# Shaping a minibinder against MngR

The starting design is a 90-residue minibinder that lays its first strand alongside a strand of its target, the DNA-binding transcriptional repressor MngR from Cyclobacteriaceae, and rests its second helix against a neighbouring target helix.

Target sequence: MLDNLKIDQFSSVPKYIQIVKAIKYHILSGQLKYGDKIPSINNLSADNLLSRDTVEKAYDILKKQGIIESVRGKGYYICHHSDLSKYKILLLFNKLSAYKKEIFNSFLIAMEDRADIYFHVYHYECDLFKKILEQQKEEFDYFVIMPHFKKDCESKAIDLINALPKEKLILLDNNFDEIRGCFGSVFQDFKQDIYNALKQLHSKLLKYEKLILVFPFHSNYPYPENILLGFKKYAVEAGLEYKIISEVDASLSIQDKEAYIIIEENDLVNLIKIARRSKGLKIGKNIGVLSYNETPLKEVLEKGITVISTDFAKMGKLTAEMILSKEGKMIKNDFKVIERKSL

Starting design: SKKMTVIIFLPRLTKKQLKEIEKIVKEFKKEAKSSSSSSSSDDDDDDVFIELYVFDENGDEVDAVTIPSPPVAKKKIARRLVSRLMEVYD

The two are predicted to dock like this:
Amino acid sequence: MLDNLKIDQFSSVPKYIQIVKAIKYHILSGQLKYGDKIPSINNLSADNLLSRDTVEKAYDILKKQGIIESVRGKGYYICHHSDLSKYKILLLFNKLSAYKKEIFNSFLIAMEDRADIYFHVYHYECDLFKKILEQQKEEFDYFVIMPHFKKDCESKAIDLINALPKEKLILLDNNFDEIRGCFGSVFQDFKQDIYNALKQLHSKLLKYEKLILVFPFHSNYPYPENILLGFKKYAVEAGLEYKIISEVDASLSIQDKEAYIIIEENDLVNLIKIARRSKGLKIGKNIGVLSYNETPLKEVLEKGITVISTDFAKMGKLTAEMILSKEGKMIKNDFKVIERKSL
Amino acid sequence: SKKMTVIIFLPRLTKKQLKEIEKIVKEFKKEAKSSSSSSSSDDDDDDVFIELYVFDENGDEVDAVTIPSPPVAKKKIARRLVSRLMEVYD
């Protein structure tokens, strides 16, 4: 029965929320069933020494959620059969892209019917990120955040993340040293991952005399500078001449025995266009192309583009596994080398 | 219900992106409607509750491309909708 609820007066959780959870627990445990009558507001208030306003607020919430109904002249009844063990998840991505659909899809598949997912896109913008967080009326079990922000607002975004309950926070892809804790993370090691991938490709890269990293400095999206550092570390240790440029444009002069490492797809397309128009340049023969981040198109483009990439599908799967097991972990996501014909 | 709920919020779309999403939403509604008569018991035929809320560059909700609660679609069709929506930003 509901005549001795265990309400913790010292909890940061409001009493009316504790009542809602207690009633849901009795439904989950089978102590309350569909069609069962529950106490009136007055009786629950008296039996548990709770204010009527607190109980009424809890009953209003349960009614709005479709868990109980009032029957005029008869009282309140359990009217819900749904699985109350579903997780409520706020999922925040900085943008949509071909890579991120693999994260989303694998997460969705792995969660199956165990989750209600509230998915938002904040476009790298801290003001939109703040607005999304402030508008949430739902109590979430997890905040799953892919934290990529414009440089001029990163500290504001970090403050917003640090205001979230750390035991509910899961960070994907990126992290910041200033975030003061989380439940778990599936992250990239941007420096070490590219360094290790280039070392794995070392014998292929020695075919070329100069390595060019195309690192977009003018993008609204701040690419992690650790990619740049990992590339430089490899090139210096390998004794290879290297250059860093910000884009591939029509004026770029591509030389024999150069290998290009391309982050953005527009730069990849432009490089291919220049190579096609240039007599004597053959991708995978006398010039090399290595693309960062995998997409299905890169398997067939130019007889196959060699790719280095985090395993996006595994990122989504591992995140769901943390939630379902209730066991938080700090996991460096797998980083793959996919050798094709372009290098 | 043991059906998954996915609620999607897409903010700050340009007029060009909104036209593309309108096409995607029309196709989704046709596919969801016709597939509701399917008798397949495949796992991909499980139902998903899906909502889509779409906002223009000014932050105003665009009712013409919004899918309000609670539309039901087969899991395969819902995943296709999400995949198509993700391509609008690329």
């Amino acid at each position: 029965m509901l005549d001795n609820l265990k309400i913790d007066q010292f909890s940061s959780v409001p009493k009316y929320i504790q009542i809602v959870k207690a009633i849901k627990y009795h439904i989950l445990s089978g102590q309350l069933k569909y069609g069962d009558k529950i106490p009136s507001i007055n009786n629950l208030s008296a039996d548990n020494l709770l204010s009527r306003d607190t109980v009424e607020k809890a009953y209003d919430i349960l009614k709005k959620q479709g868990i109980i109904e009032s029957v005029r002249g008869k009282g309140y009844y359990i009217c819900h059969h749904s699985d109350l063990s579903k997780y409520k998840i706020l999922l925040l991505f900085n943008k949509l892209s071909a890579y991120k659909k693999e994260i989303f899809n694998s997460f969705l598949i792995a969660m199956e019917d165990r989750a209600d997912i509230y998915f938002h896109v904040y476009h790298y913008e801290c003001d939109l990120f703040k607005k999304i967080l402030e508008q949430q009326k739902e109590e979430f079990d997890y905040f799953v955040i892919m934290p990529h922000f414009k440089k001029d607002c990163e500290s504001k975004a970090i403050d917003l993340i640090n205001a979230l309950p750390k035991e509910k926070l899961i960070l994907l892809d990126n992290n910041f040293d200033e975030i003061r804790g989380c439940f778990g993370s599936v992250f990239q090691d941007f420096k070490q991952d590219i360094y290790n991938a280039l070392k794995q490709l070392h014998s292929k890269l020695l075919k070329y005399e100069k390595l060019i990293l195309v690192f977009p400095f003018h993008s609204n999206y701040p690419y992690p500078e650790n990619i740049l550092l990992g590339f430089k570390k490899y090139a210096v240790e390998a004794g290879l001449e290297y250059k860093i440029i910000s884009e591939v444009d029509a004026s770029l002069s591509i030389q024999d025995k150069e290998a290009y490492i391309i982050i953005e797809e527009n730069d990849l397309v432009n490089l291919i266009k220049i190579a096609r128009r240039s007599k004597g340049l053959k991708i995978g023969k006398n010039i090399g192309v290595l693309s960062y981040n995998e997409t299905p198109l890169k398997e067939v483009l130019e007889k196959g583009i060699t790719v280095i990439s985090t395993d996006f599908a595994k990122m989504g799967k591992l995140t769901a596994e943390m939630i379902l097991s209730k066991e938080g972990k700090m996991i460096k996501n797998d980083f793959k080398v996919i050798e094709r014909k372009s290098l | 219900s043991k059906k998954m709920t996915v609620i999607i919020f897409l903010p700050r779309l340009t007029k060009k992106q909104l036209k593309e999403i309108e096409k995607i939403v029309k196709e989704f509604k046709k596919e969801a409607k016709s597939s509701s008569s399917s008798s397949s018991s495949d796992d991909d035929d499980d139902d998903v509750f899906i909502e889509l809320y779409v906002f223009d560059e000014n932050g105003d909700e665009v009712d013409a491309v919004t899918i309000p609660s609670p539309p039901v679609a087969k899991k395969k069709i819902a995943r296709r909708l999400v995949s198509r929506l993700m391509e609008v930003y690329d």

Binder residues T5, I7 and F9 pair through backbone hydrogen bonds with the target strand at I117 and F119. On the binder's helix, V82 and M86 lean on target F104. All structures and effects described here come from computational prediction, assessed at the binding interface, and none is measured. Each variant is made from the best design so far, called the working design, and compared with it.

## The paired strand and its surroundings

Q: What does P11->L + Y89->A + D90->S do, altering the loop after the binder's strand and the end of its chain?

A: It is predicted to be damaging. In the working design, binder P11 touches target V121, H123 and L128, Y89 covers target L96 and H123, and D90 hydrogen-bonds to the backbone of target A98. The variant cannot be placed reliably, so its contacts are unknown. Losing the tyrosine ring may matter, but no change is tested alone.

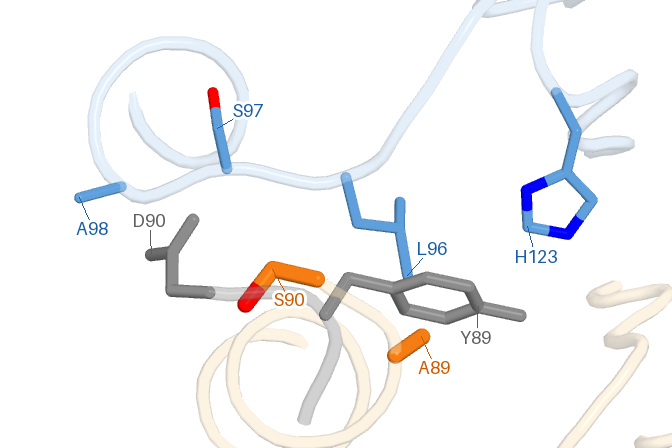
D90->S and Y89->A on the earlier pose near target L96, S97, A98 and H123, with old side chains gray, new ones orange and target residues blue. Each close-up shows one of several predicted models, with close polar atoms joined by dashes; the text counts only contacts that most of the models share.

Q: How does I7->L, in the binder's strand, fare?

A: The change is predicted to be tolerated, and is not kept. Leucine preserves the backbone bonds to target I117 and F119 and the packing against Y118, and also reaches target I17. Strand pairing uses main-chain atoms, which probably leaves room for a similar hydrophobic side chain.

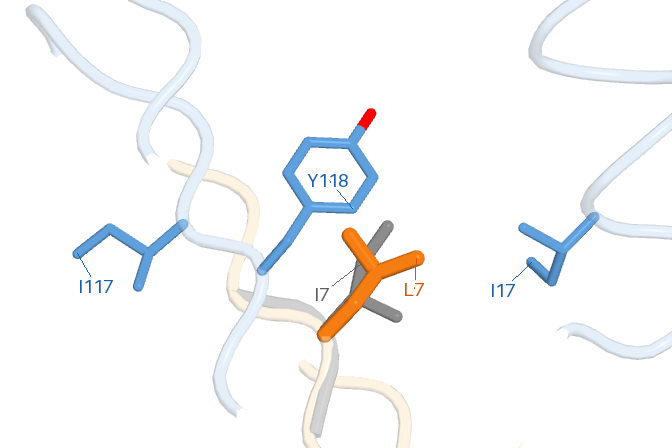
I7->L beside target I17, I117 and Y118.

Q: What about P11->M + R12->K + L85->F, in the binder's loop and second helix?

A: The predicted effect is negative. Beforehand, binder R12 forms a salt bridge with target E125, and L85 only grazes target L96. No dependable arrangement emerges afterwards. Lysine retains the charge, but its shorter reach, a looser loop without proline, or the bulkier phenylalanine could each contribute.

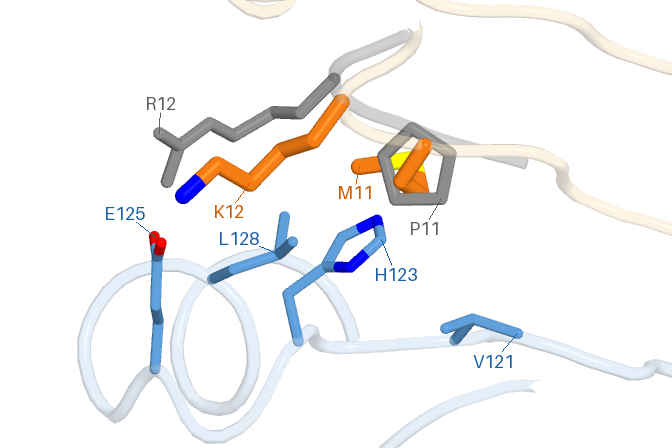
P11->M and R12->K on the earlier pose, near target V121, H123, E125 and L128.

Q: What follows from I7->M + E87->D + D90->N, spanning the binder's strand, helix and tail?

A: Predicted binding stays about level, and the working design stands. Methionine maintains the strand contacts, and binder D87 gains a salt bridge to target K101. However, N90 loses the hydrogen bond to target A98, and binder P11 loses its backbone bond to target H123. The gains and losses may cancel.

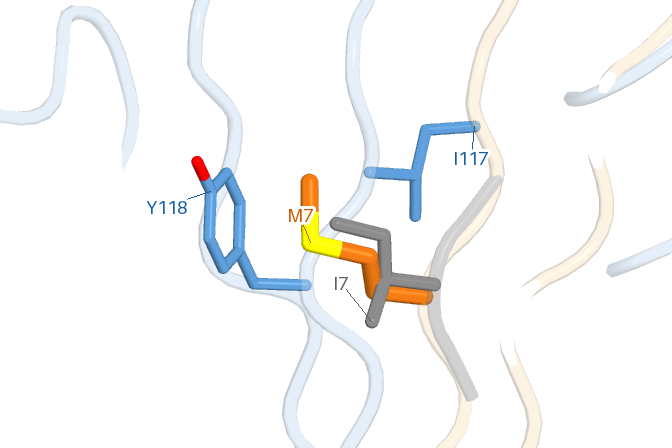
I7->M beside target I117 and Y118.

## Along the target helix

Q: What happens with S83->R, on the binder's second helix?

A: This change is predicted to destabilize the complex. The serine hydrogen-bonds to target K101, whereas the arginine variant finds no convincing placement. A likely reason is that a long, positive side chain crowds and repels the lysine that a small hydroxyl could partner.

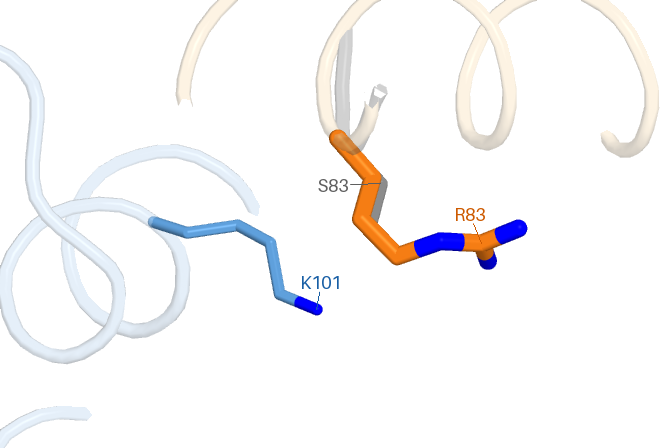
S83->R next to target K101.

Q: How does K2->N + M4->Y + E87->W, near both ends of the binder, turn out?

A: It is predicted to diminish binding. Binder K2 originally touches target D113, and M4 nestles among target L108, M111, E112 and I117. A rigid tyrosine ring may fit there less easily than flexible methionine, though the variant's position is uncertain and the other changes could be responsible.

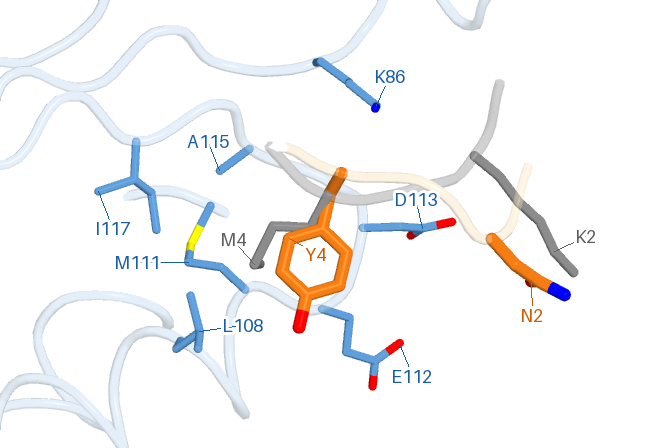
M4->Y and K2->N on the earlier pose, near target L108, M111, E112, D113 and I117.

Q: And if the same regions take lysines, in S1->K + M4->K + E87->K?

A: The combination is predicted to be damaging. Binder S1 has no steady contact to lose, but K4 would bring charge to a largely hydrophobic patch, and K87 would approach the like charge of target K101. Both explanations are inferences, since the new complex is poorly defined.

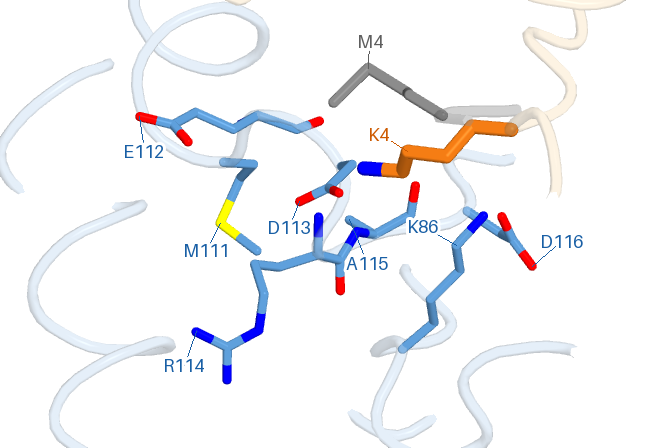
M4->K on the earlier pose, near target K86, M111, E112 and D116.

## The strand and its flanking loops

Q: What is the effect of K3->D + F9->N + R12->L, in and around the binder's strand?

A: Binding is predicted to diminish. In the working design, the K3 backbone bonds to target K86, F9 lies against target H120, and R12 pairs with target E125. The variant gives up both the ring and the salt-bridging charge, which may be why it settles into no clear position.

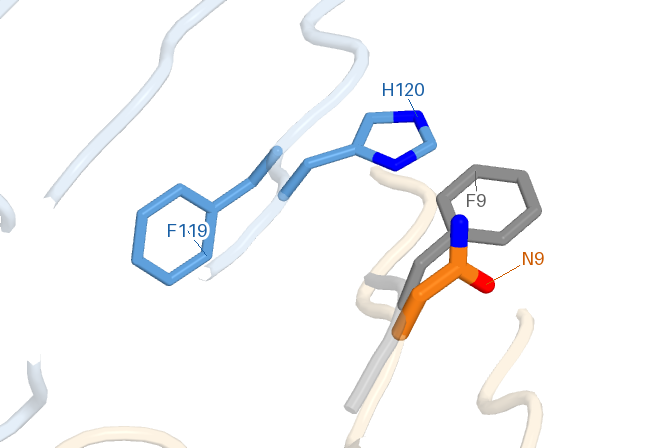
F9->N on the earlier pose, beside target F119 and H120.

Q: How about I8->V + F9->L + D90->S, in the binder's strand and tail?

A: Together these are predicted to destabilize the complex. Binder I8 and F9 rest on target F119 and H120, and smaller side chains may cover those rings less well, although no trustworthy structure shows this. D90->S has now appeared in two unfavorable variants without being isolated.

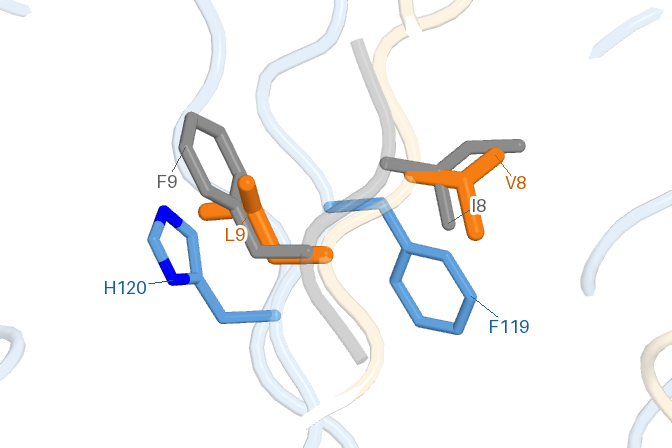
F9->L and I8->V on the earlier pose, beside target F119 and H120.

Q: What comes of I7->V + F9->Y + R79->N, in the binder's strand and second helix?

A: The set is predicted to be tolerated, and is not carried forward. V7 and Y9 retain their predecessors' contacts, while N79 trades packing on target I109 for a hydrogen bond to target N105. The binder shifts and sheds some contacts, including that of I8 with target F119. The result is consistent with position 9 preferring an aromatic ring.

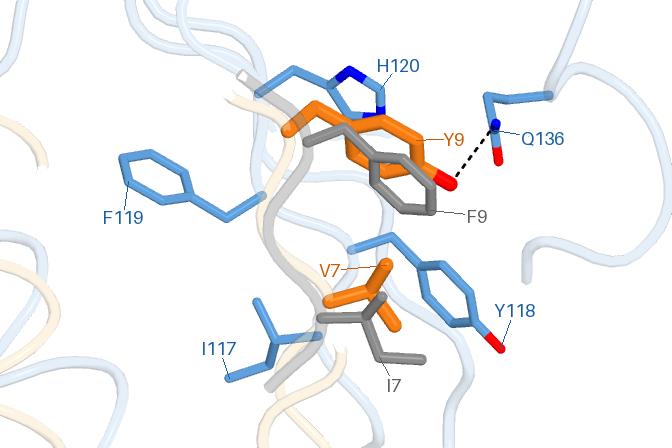
I7->V and F9->Y near target I117, Y118, F119 and H120.

Q: What does P11->D do alone, in the binder's loop?

A: It is predicted to boost binding greatly, and this variant becomes the working design. Aspartate keeps the backbone bond to target H123 and the contact with L128, gives up packing on V121 and H123, and forms a salt bridge with target K131. That charge pairing probably drives the gain, and neither leucine nor methionine, tried here earlier, could supply it.

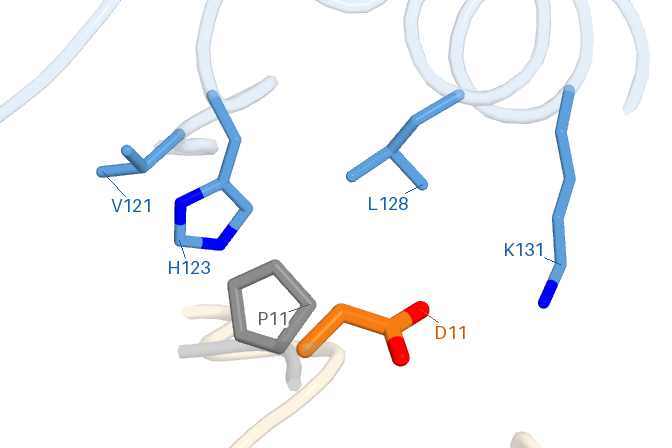
P11->D among target V121, H123, L128 and K131.

## The binder's helices

Q: With D11 in place, how does V82->I fare on the binder's second helix?

A: The predicted effect is neutral, so valine stays. Both side chains lean on target F104, and the extra carbon appears to add little to an existing hydrophobic contact.

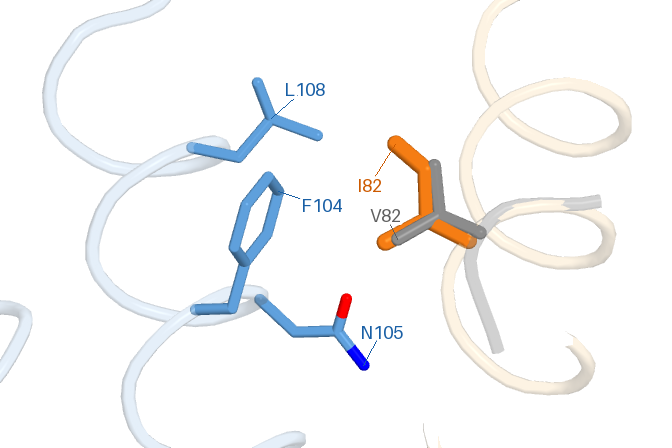
V82->I near target F104, N105 and L108.

Q: What about S36->I, on the binder's first helix?

A: Predicted binding is essentially unchanged, and serine remains. Neither residue makes lasting contact with the target, so the added hydrophobic surface presumably has no partner there.

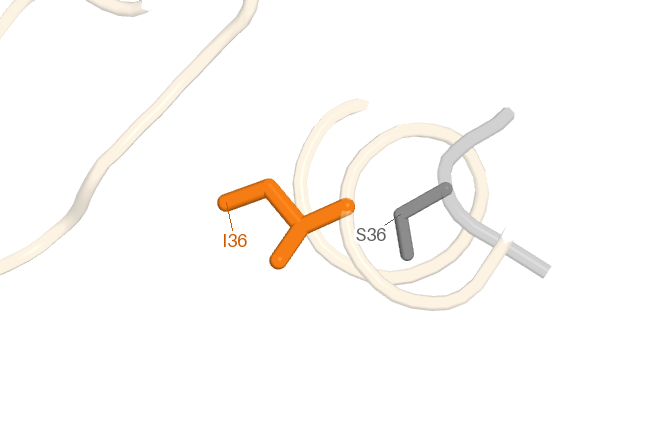
S36->I, with no target residue close enough to draw.

## The strand edge

Q: What happens with K3->R + I7->F + F9->Y, in and just before the binder's strand?

A: The combination is predicted to be strongly advantageous, and all three changes are kept. The binder slides along the target strand. Where K3 bonded to target K86, R3 pairs with the backbone of target I117 and hydrogen-bonds to the backbones of L108 and E112. F7 keeps the pairing with target F119, releases I117, and spans Y118 and H120. Y9 leaves target F119, hydrogen-bonds to H120 and reaches L128 and I132.

Binder K2 also gains a salt bridge to target D116, while M4 leaves its original patch. Since F9->Y appeared earlier in a neutral variant, the gain may depend on the whole rearrangement, and no single change can be credited.

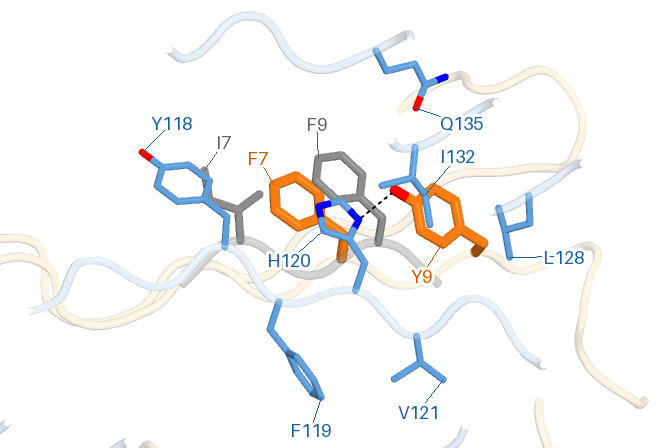
F9->Y and I7->F near target Y118, F119, H120, L128 and I132.

## The whole interface

The best design overall carries K3->R + I7->F + F9->Y + P11->D. It is predicted to bind far better than the start, with a confidently modelled interface.

Final design: SKRMTVFIYLDRLTKKQLKEIEKIVKEFKKEAKSSSSSSSSDDDDDDVFIELYVFDENGDEVDAVTIPSPPVAKKKIARRLVSRLMEVYD

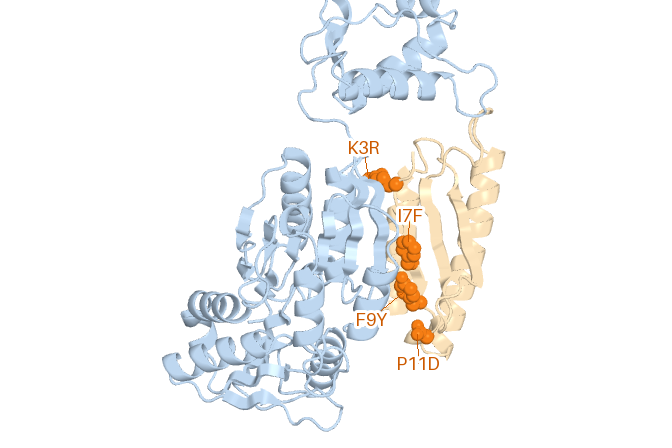
The final complex, with the target pale blue, the binder pale orange and side chains that differ from the start as orange spheres.

The predictions favor a binder strand paired with target I117 and F119, with aromatic residues at positions 7 and 9 covering target Y118, H120, L128 and I132. Ahead of the strand, lysine at 2 suits target D116, and arginine at 3 offers hydrogen bonds to the target backbone. In the following loop they favor aspartate at 11, although its bridge to target K131 is not among the final steady contacts, where binder R12 pairs with target D127.

On the helix, the favored design keeps hydrophobic or aromatic residues at 82, 86 and 89 around target L96 and F104, and a small polar residue at 83 facing target K101. Arginine at 83 is the clearest thing to avoid. More tentatively, because these changes come only in combinations, the predictions disfavor losing the rings at 9 or 89, placing tyrosine or lysine at 4, and placing leucine or methionine at 11.